# Stepwise replacements in a minibinder against a Mucilaginibacter DUF695 domain-containing protein

Target, the DUF695 domain-containing protein from Mucilaginibacter: MDKRDNLLNKIKACGFPEKEVFVSVAEFFDGNDDDGSIGCNIFPDPPSLNEFRDTLETITKDSRTDIIYVRIADIEDGDWFYTDTVYIAGDYTLEEIEEKFAPLKPDEVYKGLIYSKPSNIPSLKDGSIGYSVWWD

Starting minibinder: SKKKIRETKRSIRYVEKKIAKKIEELIAAARSGAPPSELLAIRNSIIRNRRNLAGLRALLAMLEEAERAQ

All structures and binding outcomes here are computed predictions, not laboratory measurements.

## Step 1: Arg10Lys/Arg48Phe

Arg10Lys/Arg48Phe is a poorer predicted binder than the starting design, our initial reference. Binder Arg10, on helix 1, forms salt bridges with target Asp34 and Asp79, while Arg48, on helix 2, pairs with target Asp136. Lysine keeps the charge and phenylalanine drops it, but the variant cannot be placed reliably and either replacement could be responsible.

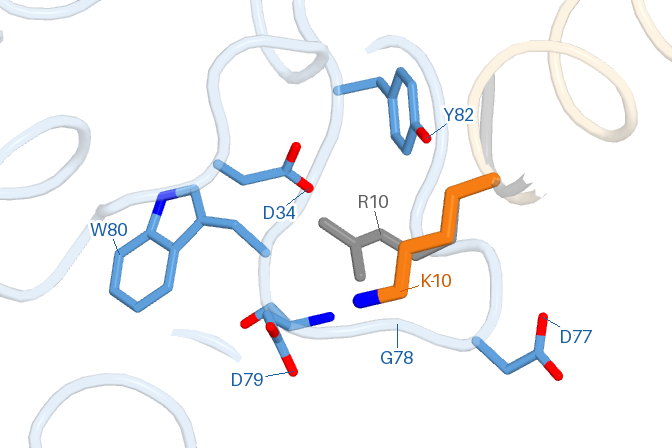
Arg10Lys overlaid on the earlier pose near target Asp34, Asp79 and Tyr82, with the old side chain gray, the new one orange and target residues blue. The close-ups each come from a single predicted structure, whose polar contacts are dashed; only those that persist from model to model count as bonds in the text.

## Step 2: Lys3His/Ser11Trp

Lys3His/Ser11Trp underperforms in silico. On helix 1, Lys3 hydrogen-bonds to the backbone of target Asp33, and Ser11 grazes target Gly36, Cys40 and Tyr82. Histidine may lack the reach, or the rigid indole may not fit, but the pose is too uncertain to tell.

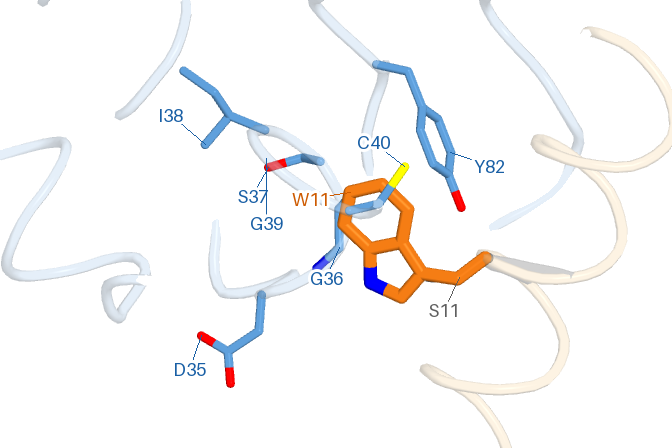
Ser11Trp overlaid on the earlier pose near target Gly36, Cys40 and Tyr82.

## Step 3: Leu56Tyr

With Leu56Tyr, predicted affinity increases sharply, and this becomes the reference. Leu56, on helix 2, has no consistent partner. Tyrosine rests against target Phe43 and hydrogen-bonds to the backbone of target Cys40, so an aromatic ring with a polar tip seems to suit this loop. Binder Arg10 also trades target Asp34 for Asp74 and Glu76.

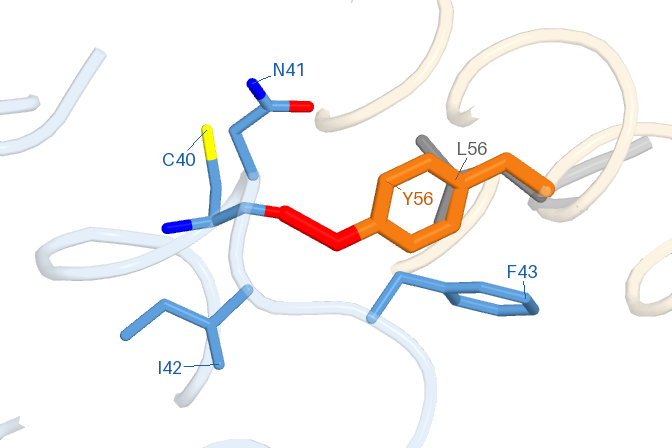
Leu56Tyr beside target Cys40 and Phe43.

## Step 4: Glu7Gln/Asn49Arg

Glu7Gln/Asn49Arg scores far below the reference. Glutamine removes a negative charge near target Asp34 and Asp35, while arginine displaces Asn49, which hydrogen-bonds to target Asn41 and Asp136. No dependable pose emerges. The long arginine may disrupt a site suited to a compact amide, though this pair cannot establish that.

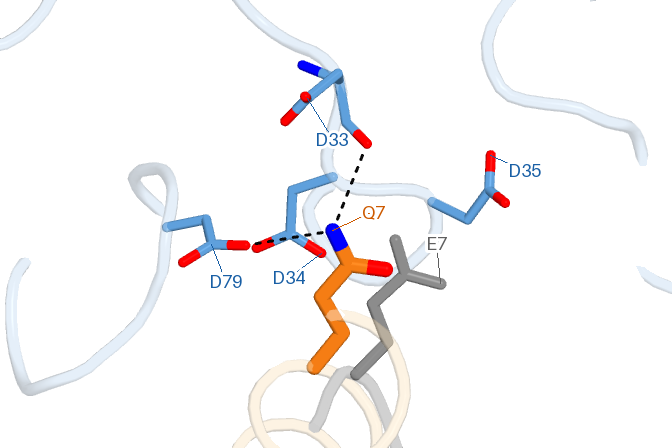
Glu7Gln near target Asp34 and Asp35.

## Step 5: Lys3Arg/Asn49Glu

Lys3Arg/Asn49Glu is predicted to be very harmful, and its binding mode is unresolved. Arginine could in principle keep Lys3's bond to the target Asp33 backbone. Glutamate, however, loses Asn49's hydrogen-bond donor and brings negative charge toward target Asp136, making it the likelier, though unproven, cause.

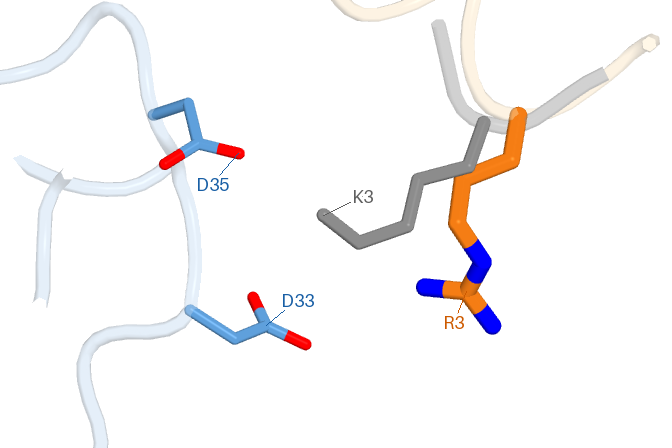
Lys3Arg overlaid on the earlier pose near target Asp33 and Asp35.

## Step 6: Lys18Tyr/Gly55Tyr

Lys18Tyr/Gly55Tyr is a much poorer predicted binder. Lys18, on helix 1, lies against target Asp136 and bonds to its backbone, while Gly55, on helix 2, only brushes target Phe43. The new rings cannot be placed with confidence, so losing the lysine and crowding Phe43 both remain possible explanations.

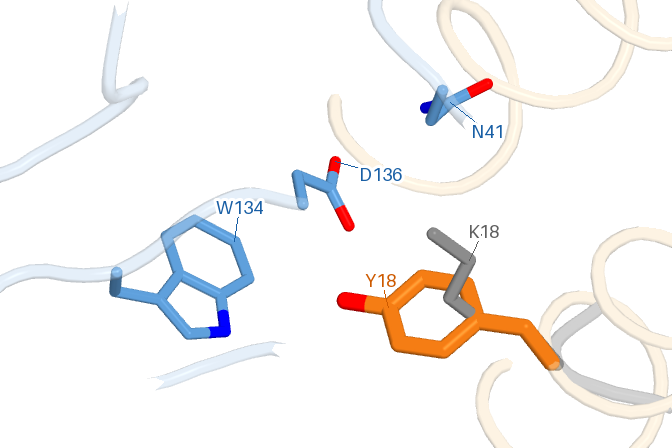
Lys18Tyr overlaid on the earlier pose near target Asn41, Trp134 and Asp136.

## Step 7: Glu7Gln

Glu7Gln alone scores below the reference. Glutamine removes the like-charge clash and hydrogen-bonds to target Asp35, which looks favorable. However, binder Lys3 loses target Asp33, and Arg10 swings from target Asp74 toward Asp34. The contacts do not clearly explain the decline, but its smaller size suggests that Asn49Arg added to the damage in step 4.

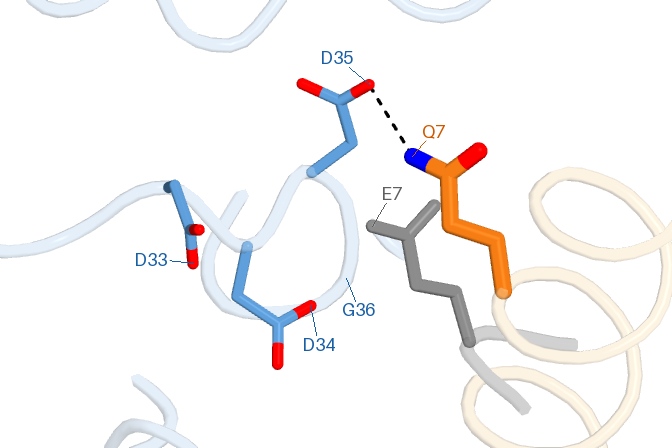
Glu7Gln beside target Asp33, Asp34 and Asp35.

## Step 8: Ser11Arg

Ser11Arg outperforms the reference in silico and takes its place. Where serine hardly reaches the target, arginine lies along target Asp35 and Pro46. A long, flexible cation plausibly suits this acidic loop. The pose also shifts: binder Arg10 picks up target Asp33, while Lys3 and Arg6 lose their bonds to target Asp33 and Asp79, respectively.

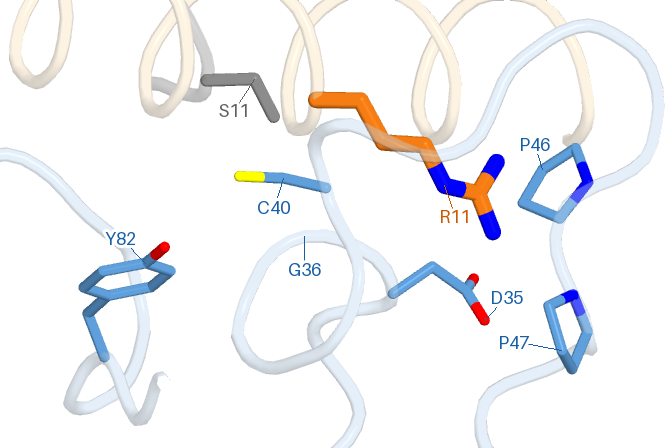
Ser11Arg beside target Asp35 and Pro46.

## Step 9: Arg10Tyr

Predicted affinity decreases steeply with Arg10Tyr. Arginine forms salt bridges with target Asp33 and Asp79. Tyrosine still touches target Asp34 and Asp79 and hydrogen-bonds to the latter, but may sit poorly as a bulky, uncharged ring among these acids. New salt bridges from binder Lys21 to target Asp74 and Asp77 do not compensate.

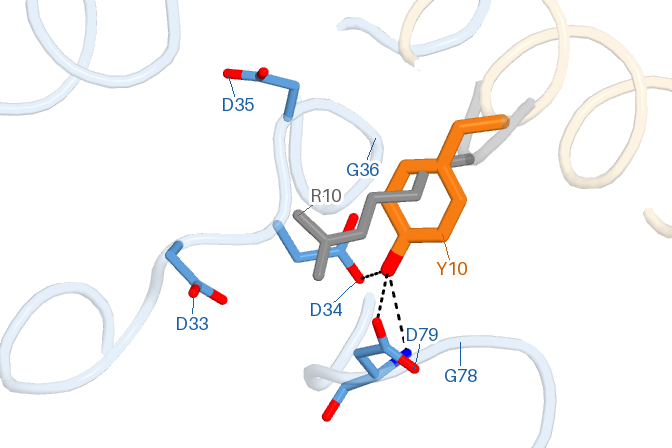
Arg10Tyr among target Asp33, Asp34 and Asp79.

## Step 10: Arg11Glu

Arg11Glu underperforms badly in silico. The side chain leaves target Asp35 and Pro46 for Gly36 and Tyr82, hydrogen-bonding to the tyrosine. Its carboxylate now sits near target Asp34, and binder Arg10 loses its salt bridge with target Asp33. Repulsion from the acidic loop is the likely problem.

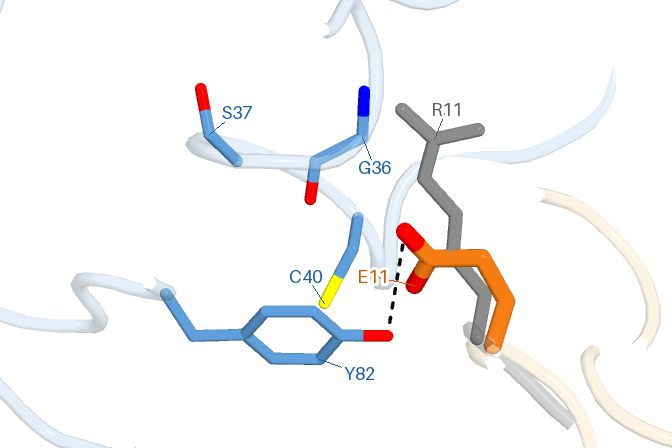
Arg11Glu near target Gly36 and Tyr82, with the old binder overlaid on the new pose.

## Step 11: Arg48Ser/Tyr56Leu

Arg48Ser/Tyr56Leu scores far below the reference. Serine gives up the salt bridge to target Asp136. Leucine still touches target Phe43, but lacks the hydroxyl with which Tyr56 now bonds to the target Ile42 backbone, and the pose shifts. Step 3 points to the lost tyrosine, though Arg48 may matter too.

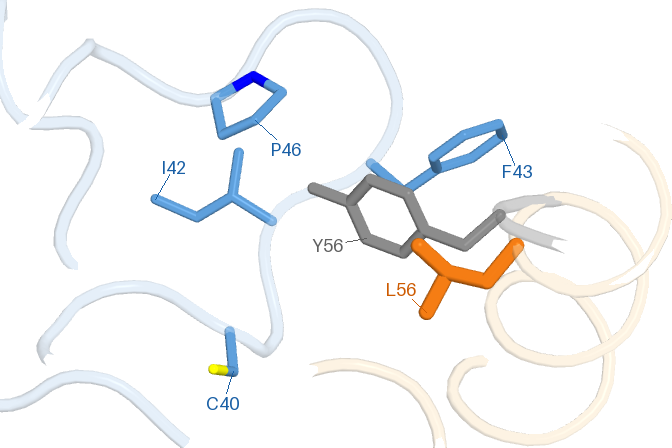
Tyr56Leu beside target Ile42 and Phe43.

## Step 12: Tyr14Asn

Tyr14Asn is predicted to be severely harmful. Tyr14, on helix 1, nestles among target Asp34, Gly36, Ser37, Cys40, Gly78 and Tyr82, hydrogen-bonding to Asp34 and the Trp80 backbone. Asparagine retains contact only with Gly36 and Cys40. It appears too short to fill this hollow or reach its polar partners.

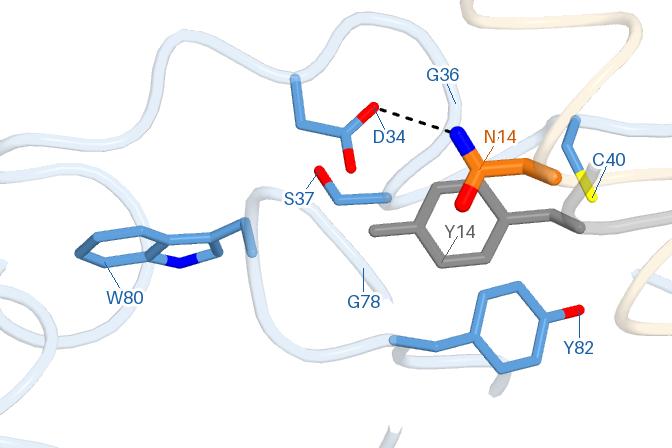
Tyr14Asn among target Asp34, Gly36, Cys40, Trp80 and Tyr82.

## Step 13: Arg6Trp/Arg10Gly

Arg6Trp/Arg10Gly is a better predicted binder and becomes the reference. Neither residue at position 6 holds a stable contact, and Gly10 merely skims target Asp35, giving up arginine's salt bridges. Meanwhile, binder Arg11 gains hydrogen bonds to the backbones of target Asp35 and Pro47, and Arg13 pairs with target Asp34.

Glycine may let helix 1 settle closer, as tyrosine could not, so positive charge at position 10 seems dispensable. Neither replacement is tested alone, however.

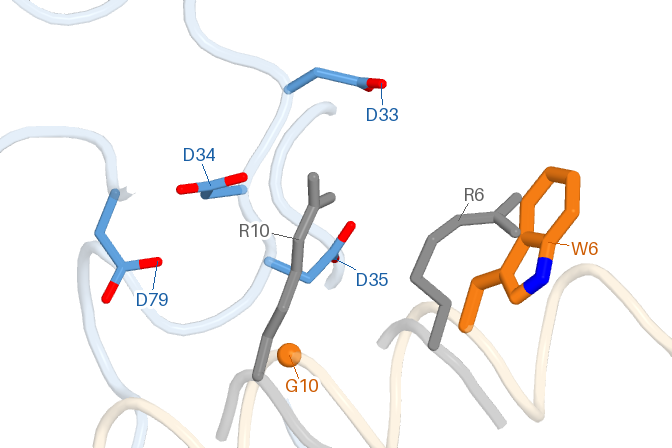
Arg6Trp/Arg10Gly with target Asp33, Asp34, Asp35 and Asp79.

## Step 14: Lys18Pro/Lys22Ile

With Lys18Pro/Lys22Ile, predicted affinity decreases greatly and no trustworthy pose remains. Lys18 hydrogen-bonds to target Tyr82 and the Asp136 backbone, whereas Lys22 only grazes Asp136. Proline cannot supply those bonds and tends to kink helices, so it is the stronger suspect.

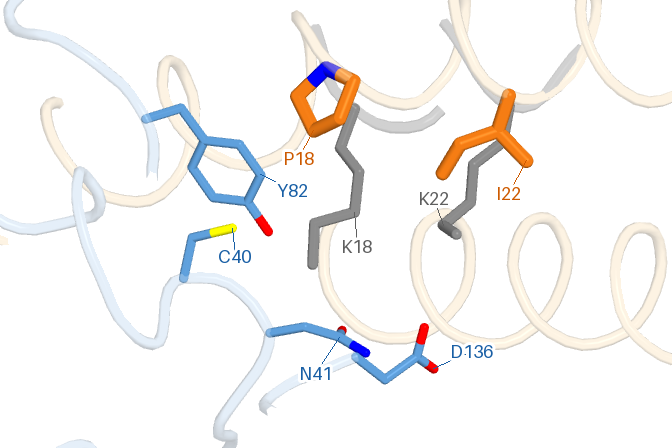
Lys18Pro/Lys22Ile overlaid on the earlier pose near target Tyr82 and Asp136.

## Step 15: Val15Phe

Val15Phe underperforms by a wide margin in silico. Val15, on helix 1, sits against target Cys40. Phenylalanine is also hydrophobic but probably too large for this space, although the uncertain pose cannot confirm a clash.

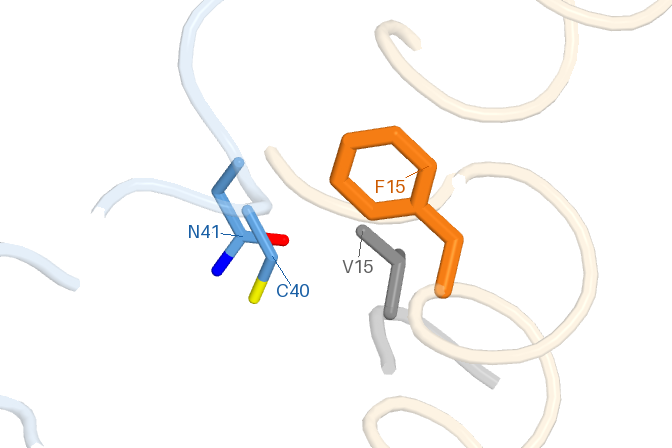
Val15Phe near target Cys40 and Asn41.

## Step 16: Glu7Gln

On the current reference, Glu7Gln is predicted to be harmless, with no real gain, and is not kept. Both side chains touch target Asp35. Glutamine removes the like-charge pairing, while binder Arg13 loses some contact with target Asp79. Comparison with step 7 suggests that this replacement's effect depends on its surroundings.

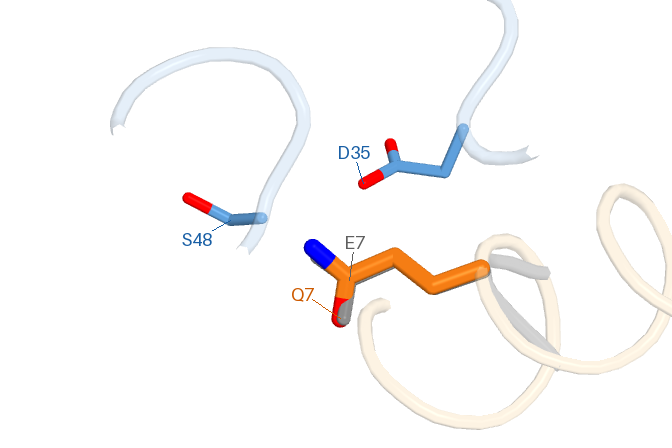
Glu7Gln near target Asp35 and Ser48.

## Step 17: Lys21Glu

Lys21Glu is a far poorer predicted binder, with no well-defined pose. Lys21, on helix 1, forms a salt bridge with target Asp74, and reversing its charge presumably turns that attraction into repulsion.

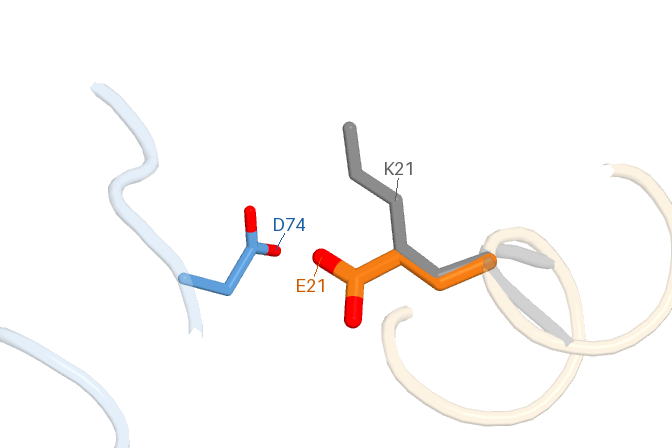
Lys21Glu overlaid on the earlier pose near target Asp74.

## What this target wants from a binder

The best design comes from step 13 and carries Arg6Trp/Arg10Gly/Ser11Arg/Leu56Tyr. It is a far better predicted binder than the start, with a confidently modelled interface.

Final sequence: SKKKIWETKGRIRYVEKKIAKKIEELIAAARSGAPPSELLAIRNSIIRNRRNLAGYRALLAMLEEAERAQ

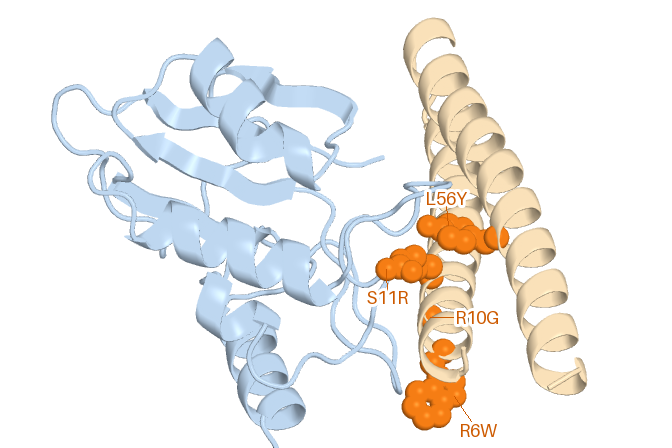
The final complex, with the target pale blue, the binder pale orange and side chains that differ from the start as orange spheres.

The predictions favor two tyrosine anchors that combine ring contact with hydrogen bonding: binder Tyr14 between target Asp34, Cys40 and Tyr82, and Tyr56 against target Phe43. They also favor long cations facing the acidic loops, with binder Arg11 at target Asp35 and Lys21 at target Asp74, and a compact hydrophobe at binder position 15.

Binder Lys18 and Arg48 at target Asp136, and Asn49 at target Asn41, look worth keeping, though each is changed only within pairs. Binder Arg13, Lys17, Ser45, Asn52 and Leu59 also make modelled contacts but are untested. Gly10 is favored only as tested, alongside Trp6.

The predictions argue against acids at binder positions 11 and 21, tyrosine at 10, phenylalanine at 15, shrinking either anchor, and probably proline at 18. Neutralizing Glu7 brings no predicted benefit, despite its acidic neighbor on the target.